# Reshaping a nanobody against a YcgL domain protein

The target is the YcgL domain-containing protein DRR06_00730 from Gammaproteobacteria: MKVLCNVYKSLTKRGYYLFVRHEDDLSRVPEALLSGFGQYELAMTMALTPDQRMAISSATEVLQALDENGYYLQLPPQKDVYMQNVRSKNEKL

The starting binder is a nanobody of 119 residues: QVKLEESGGGLVQAGRSLRLSCAASEHLDSFFVVGWFRQAPGKERESVAVIIIALDHASYADSVKGRFTISRDNAKKTLYLQMNSLKPEDTAVYYCAAGRGQLRGSYSWGQGTQVTVSS

This is the structural model for those sequences.
């Protein structure tokens, strides 16, 4: 129940993180997703358990995605993403 | 479950343009990914264009890059595929698809719309 993970931080999409299993790293990440994730760097390597407290995502959600897909994309808090989209579409005077 | 309904298909001459629409029963920005797929007779269904909503990023199959444009209107709950410079090889049934989570098995599909490109 413990999975060794690499956690990548996007340098292009601030606040976005990509979790992968250490053993297969980025090999199971779709090319379309890596392209959209942009430039990135390794933020940390960590052992993840179901009990791990996480600020944005749940550990069980991440572990399920890693098992099924080989990756998990963590978005920044919903409020920040929504406000960015509203601002770009709504040019108030 | 989300309902997806494609429209805009038909018979068109090579070199011409066609615009496909996909009406969804909910706002598209609630999904992780939305996209267009196609299946020609005797071939496997293939990805044409997708928007990864979470990244606001569009990705295209190599065979359609520069000719096709995917877009969406979240207020109208509609996904679009603008198809320019159509070729006979683009002849297929085109399907709209949407995935709510990152898990592969969660895609919903439309019924498809036929696009036929004649020389």
């Amino acid at each position: 129940m413990k999975v060794l993970c690499n956690v990548y931080k996007s340098l292009t999409k601030r606040g976005y993180y990509l979790f992968v299993r250490h053993e297969d790293d980025l090999s199971r990440v779709p090319e379309a997703l890596l392209s959209g994730f942009g430039q990135y760097e390794l933020a940390m390597t960590m052992a993840l358990t179901p009990d791990q407290r996480m600020a944005i995502s749940s550990a069980t959600e991440v572990l399920q995605a890693l098992d099924e897909n080989g990756y998990y994309l963590q978005l920044p808090p919903q409020k920040d993403v929504y406000m960015q989209n509203v601002r770009s579409k709504n040019e108030k005077l | 479950q989300v309902k997806l309904e494609e429209s805009g298909g038909g018979l068109v001459q090579a070199g011409r343009s066609l615009r496909l629409s996909c009406a969804a029963s909910e706002h598209l920005d609630s999904f992780f990914v939305v996209g267009w797929f196609r299946q020609a007779p005797g071939k496997e269904r293939e990805s044409v264009a997708v928007i990864i909503i979470a990244l606001d990023h569009a990705s295209y199959a190599d065979s359609v890059k520069g000719r096709f444009t995917i877009s969406r209107d979240n207020a109208k709950k509609t996904l679009y595929l603008q198809m320019n410079s159509l070729k006979p090889e683009d002849t297929a049934v085109y399907y709209c698809a949407a995935g709510r989570g990152q898990l592969r098995g969660s895609y919903s599909w439309g019924q498809g719309t036929q696009v036929t490109v004649s020389s």

The site combines helical target residues A32, L33, S35, G36 and N69 with strand residues Y16, Y72 and L73 and loop residues K13 and L75. All of the nanobody's binding loops take part. F32 in CDR1 rests on target L73, CDR2 spreads from target A32 to Y16 and L75, and Q102 and L103 in CDR3 meet the stretch from target E68 to L73. Numbering is sequential along each chain and follows no antibody scheme.

Structures and outcomes are computed, not measured: each binding change reflects how a prediction model rates that variant's interface. Every trial makes its swaps in the best binder so far, called the parent.

Trial 1. A54W+S59V scores below the parent. In the starting binder, A54 makes a backbone hydrogen bond to target Y16 and touches target L75, while S59 lies against target A32. The variant cannot be placed reliably, so its contacts are unknown and the loss cannot be assigned to either swap.

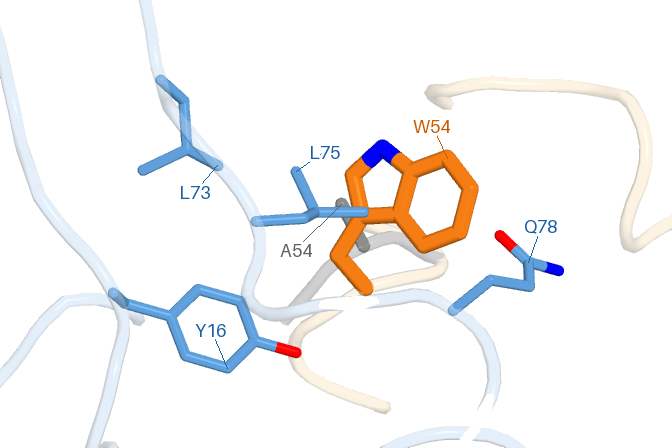
A54W laid onto the parent's pose, with the old side chain gray, the new one orange, and target Y16, L73, L75 and Q78 blue. Here and below, any dashes link polar atoms that lie close in one sampled model; the discussion ignores those that don't recur across predictions.

Trial 2. With F32L+L55T, computed binding goes down. The parent's F32 and L55 both press on target L73, and L55 also reaches target Y16, L33 and G36 while its backbone bonds to target K13. No dependable pose emerges. Both replacements are smaller, and threonine is polar, so the pair may leave this largely hydrophobic patch poorly covered.

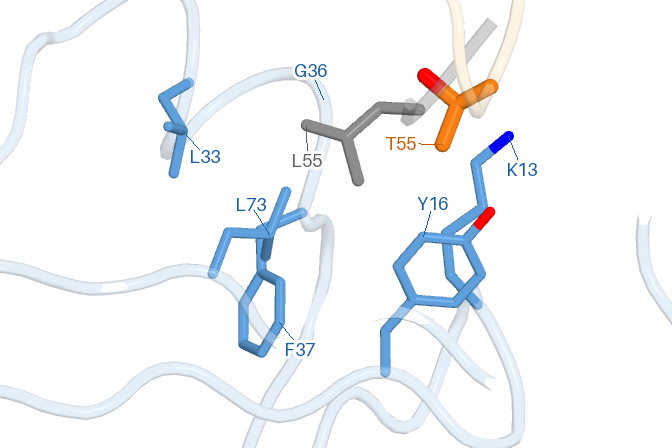
L55T on the parent's pose, among target K13, Y16, L33, G36 and L73.

Trial 3. F31L+S59W is favored by the calculation and becomes the parent. Binder position 31 has no steady target contact before or after. Where S59 touches only target A32, W59 covers target E31 as well. Nearby, binder V50 gains target A32 and binder I52 loses target L33. A broad indole ring lying on the helix plausibly explains the gain, although the swaps are not tested separately.

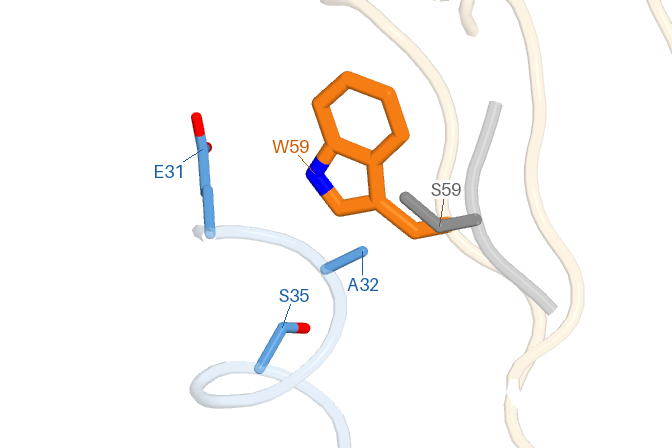
S59W beside target E31, A32 and S35.

Trial 4. For F32Q+I52P, predicted affinity is much lower. The parent sets F32 on target L73 and I52 on target A32, whereas the variant has no trustworthy placement. Glutamine brings a polar amide to a hydrophobic contact, and proline restricts the backbone and removes its amide hydrogen. Either could unsettle the interface.

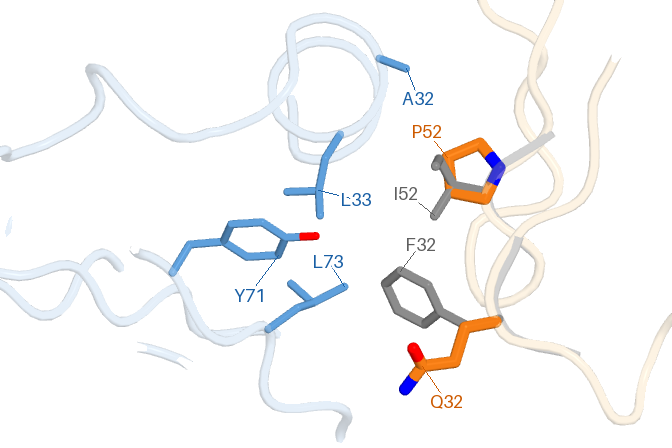
F32Q+I52P overlaid on the parent's pose, near target A32, L33, Y71 and L73.

Trial 5. F32I+L55I is strongly disfavored. The parent's residues converge on target L73, but the model cannot settle where the variant sits. Both replacements remain hydrophobic, which suggests that shape matters too: isoleucine lacks the flat ring of phenylalanine and branches closer to the backbone than leucine.

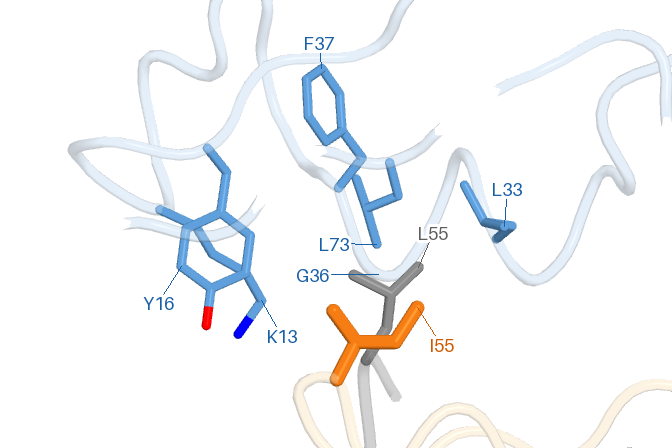
L55I among target K13, Y16, L33, G36, F37 and L73.

Trial 6. Q102E lowers computed binding. Binder Q102 lies against target Y72 and L73, hydrogen-bonds to the backbone of that leucine, and uses its own backbone to bond to target N69. E102 only grazes target N69 and Y71, and neighboring binder residues L103 and R104 lose contacts. Glutamate is nearly the same size as glutamine, so its charge or its lack of a side-chain hydrogen-bond donor is the likely problem.

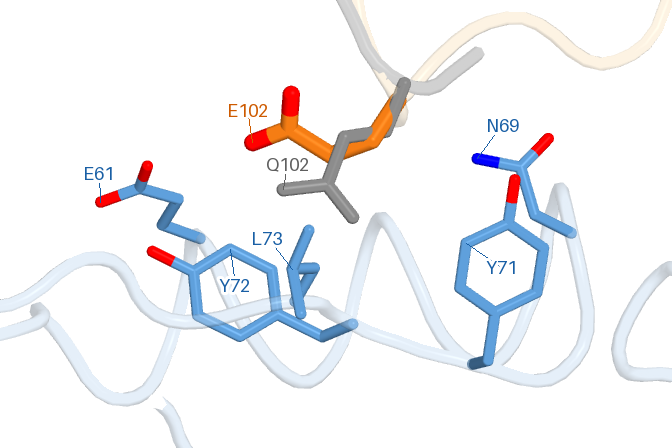
Q102E with target N69, Y71, Y72 and L73.

Trial 7. F32L+I52M scores far below the parent. Without a reliable pose, the fate of the contacts from binder F32 to target L73 and from binder I52 to target A32 is unknown. Replacing F32 again accompanies a loss, hinting that its ring matters, but another swap has been present each time.

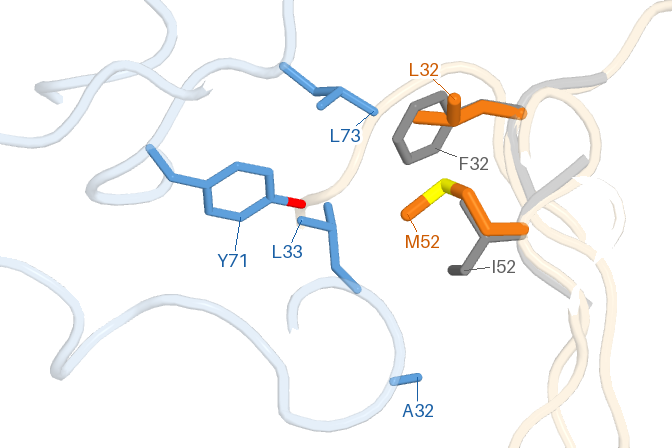
F32L+I52M laid onto the parent's pose, beside target A32, L33, Y71 and L73.

Trial 8. With L103F+R104S, computed binding goes up, and both swaps are carried forward. Binder L103 rests on target E68, whereas F103 lies on target A65. R104's backbone bond to target N69 gives way to a glancing contact between S104 and target E68. Farther off, binder H27 gains target V86 and binder D29 gains target Y82. The small alanine may leave room for a ring against the helix, but either swap could drive the gain.

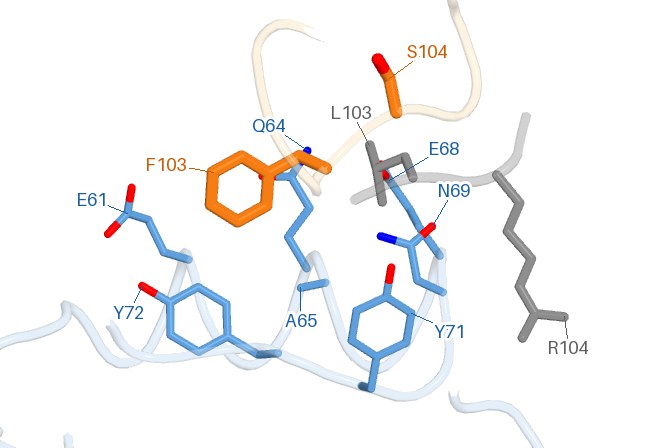
L103F+R104S near target A65, E68, N69 and Y71.

Trial 9. Q102V+F103Y sends predicted affinity sharply lower. Binder V102 keeps the backbone bond to target N69 and the contact with target Y72, but loses both the packing and the hydrogen bond at target L73. Binder Y103 stays on target A65 and adds a bond to the backbone of target E61. That addition apparently cannot offset the missing glutamine amide and the contacts lost in CDR1.

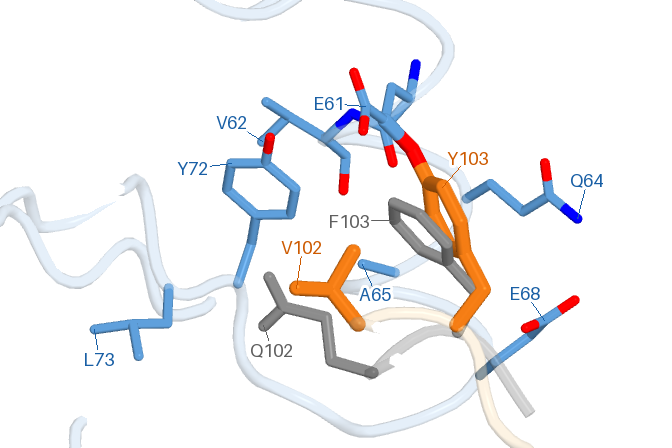
Q102V+F103Y with target E61, A65, Y72 and L73.

Trial 10. A54W+F103K scores about level with the parent, which is retained. Binder W54 preserves alanine's contacts with target Y16 and L75 and adds target L73, so a large residue can fit here. K103 gives up phenylalanine's hold on target A65 and merely brushes target E68 and N69. A gain and a loss may cancel, or both swaps may matter little.

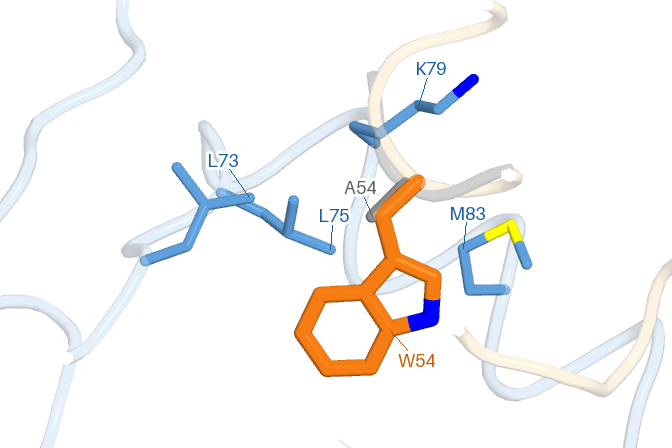
A54W beside target L73, L75, K79 and M83.

Trial 11. F32W+Q102L is disfavored by the calculation. Binder F32 touches target L33 and L73 in this parent, while the bulkier W32 meets target L75 instead. L102 touches target L33 but has none of glutamine's hydrogen bonds. Both positions thus let go of target L73, and new hydrophobic contacts elsewhere seem a poor substitute.

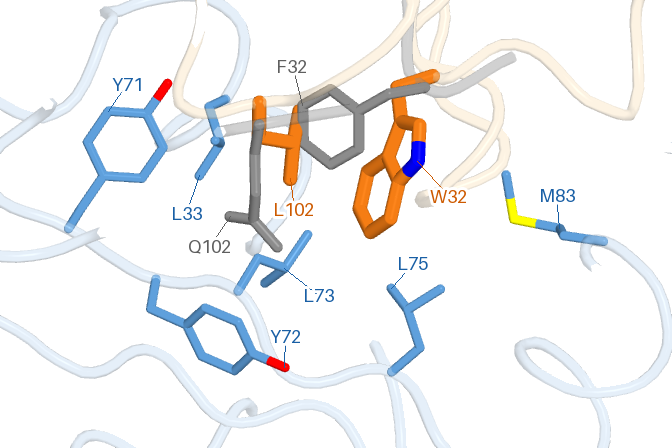
F32W+Q102L among target L33, Y71, Y72, L73 and L75.

Trial 12. After D56K, predicted affinity is lower. Binder D56 forms a salt bridge with target K79, which reversing the charge removes. K56 instead bonds to the backbone of target Q84 and touches target S88, while binder H27 and D29 lose contacts. The missing charge pair is a reasonable explanation, perhaps compounded by repulsion between the lysines.

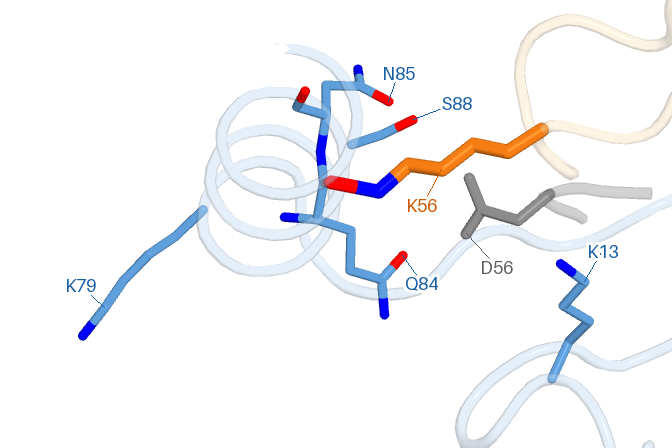
D56K near target K13, K79, Q84 and S88.

Trial 13. I53L+L55V makes computed binding fall steeply. The parent's I53 and L55 make backbone bonds to target K79 and K13, respectively, and the variant's placement is too uncertain to show whether these survive. Valine, like threonine and isoleucine before it, branches at the first side-chain carbon. That shape may fit poorly between target Y16, L33 and L73, though position 55 has never changed alone.

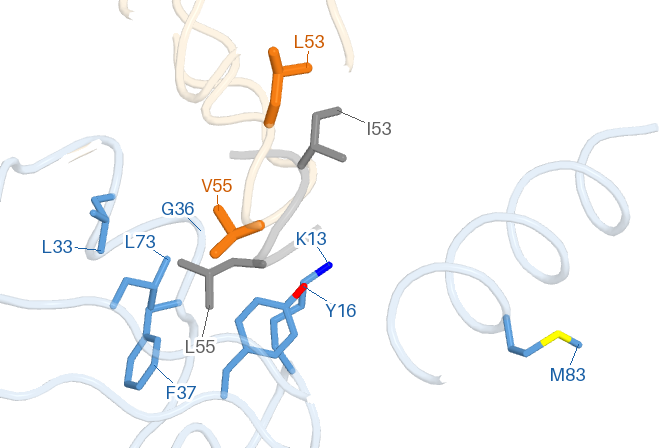
I53L+L55V with target K13, Y16, L33, L73 and M83.

Trial 14. I52L+F103A scores below the parent. Binder L52 keeps isoleucine's contact with target A32 and adds target L33. A103 no longer reaches target A65 and only skims target N69, and CDR1 contacts with target Y82 and V86 also drop away. Removing the ring looks the likelier cost, but its loss is tolerated in trial 10, so I52L may contribute.

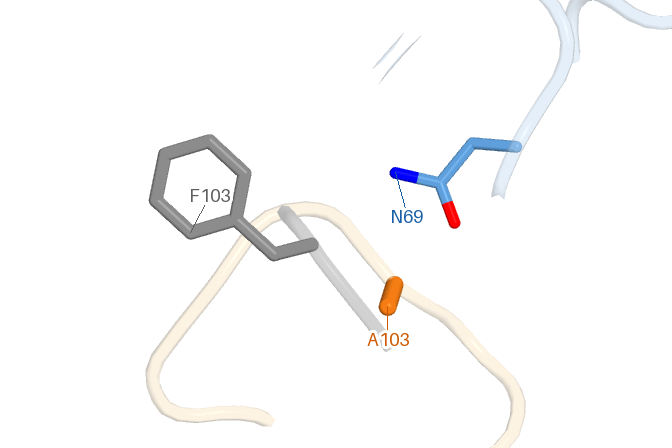
F103A beside target N69, with the parent laid onto the variant's pose.

Trial 15. With D29I, computed binding goes down. Binder D29 hydrogen-bonds to target Y82 and lies against target Y82 and V86. I29 finds no lasting contact, and neighboring binder residues H27 and S30 lose contacts too. Isoleucine's side chain cannot accept a hydrogen bond, which may loosen this part of CDR1 from the target.

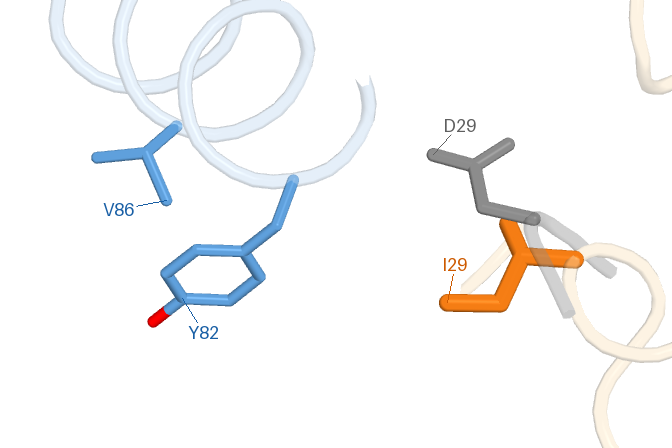
D29I with target Y82 and V86.

Trial 16. Q102K is heavily disfavored. Glutamine's network with target N69, Y72 and L73 disappears, leaving binder K102 in faint contact with target E61. Since either charge at this position lowers predicted affinity, the site appears to prefer a neutral amide that can pair with the target backbone.

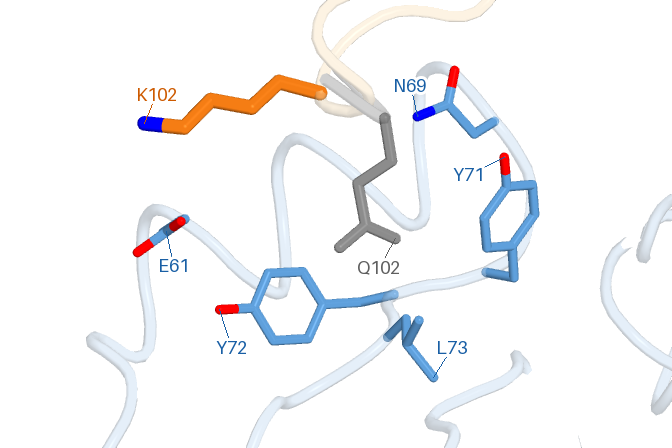
Q102K near target E61, N69, Y72 and L73.

Trial 17. Y107F scores above the parent and replaces it. Binder position 107 has no steady target contact with or without its hydroxyl, yet the pose shifts. Binder I52 regains target L33, and binder Q102 gains packing and a backbone bond with target Y71, while H27 and D29 of the binder lose their contacts with target V86 and Y82, respectively. The effect seems indirect, and the contacts do not reveal how it arises.

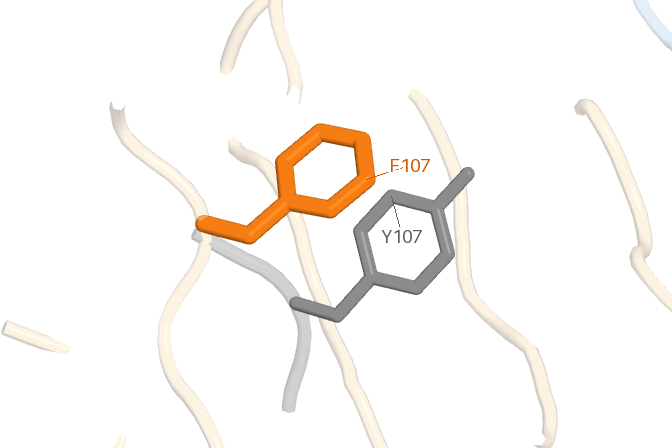
Y107F, with no target residue close enough to be drawn.

Trial 18. For Q102F, predicted affinity is far lower. Binder F102 keeps the backbone bond to target Y71 but trades target Y72 and L73 for target P30 and A32. The pose moves, and binder F103 loses target A65, N69 and Y71. New CDR1 contacts with target N90 evidently do not compensate. As with the other replacements for Q102, the bond to the backbone of target L73 is gone.

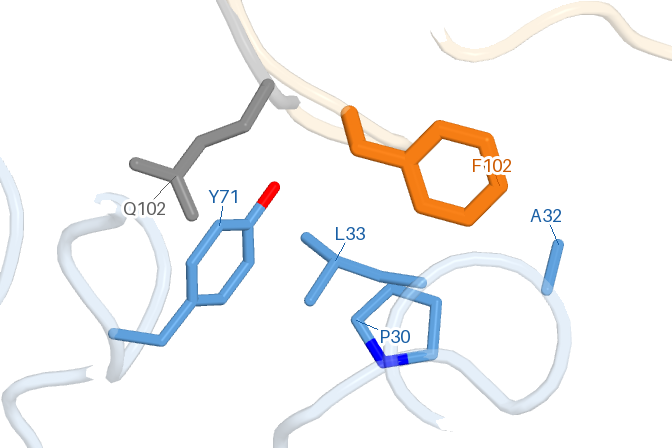
Q102F with target P30, A32, L33 and Y71, the parent laid onto the variant's pose.

Trial 19. A54G+W59S brings a large drop in computed binding. The parent's A54 bonds through its backbone to target Y16, and its W59 covers target E31 and A32. The variant has no credible pose. Returning to serine removes the broad ring, and glycine may make CDR2 more flexible, but their shares in the loss cannot be separated.

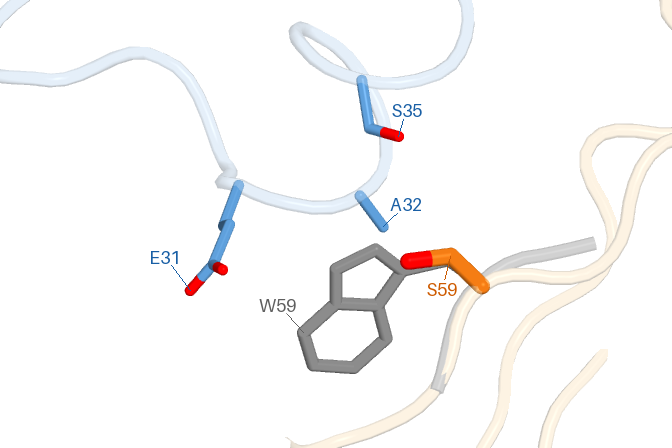
W59S laid onto the parent's pose, beside target E31, A32 and S35.

The best design comes from trial 17 and carries F31L+S59W+L103F+R104S+Y107F. It scores far above the starting binder, and its interface is predicted with confidence.

Its sequence is: QVKLEESGGGLVQAGRSLRLSCAASEHLDSLFVVGWFRQAPGKERESVAVIIIALDHAWYADSVKGRFTISRDNAKKTLYLQMNSLKPEDTAVYYCAAGRGQFSGSFSWGQGTQVTVSS

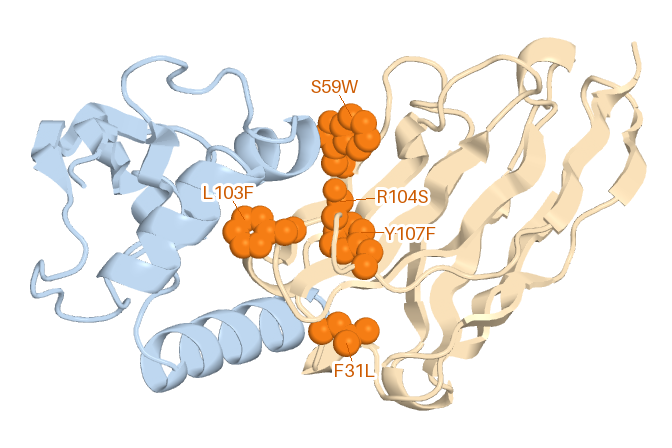
The whole final complex, with the target pale blue, the binder pale orange, and side chains that differ from the start as orange spheres.

The predictions favor a binder that covers the hydrophobic surface around target L73 while also hydrogen-bonding to that residue's backbone. The clearest preference is for glutamine at binder position 102, where glutamate, lysine and phenylalanine each lower predicted affinity on their own. Binder F32 and L55 complete the packing around target L73. Phenylalanine and leucine look best there, although the evidence comes from paired swaps.

On the helices, the favored designs place aromatic rings: binder W59 on target E31 and A32, and binder F103 by target A65 and N69. Each arrives with a second swap, so its individual value is inferred. Binder V50 and I52 add aliphatic packing at target A32, while binder A54, L55 and H57 supply hydrogen bonds. Aspartates at binder positions 29 and 56 are preferred to the replacements tried, although neither is part of the final interface, and phenylalanine is favored over tyrosine at 107 without a steady contact.

The calculations argue against charged or purely hydrophobic side chains at binder position 102, lysine at 56 and isoleucine at 29. More tentatively, they discourage branching next to the backbone at 55, replacing F32 or I52, and shrinking A54 and W59 together.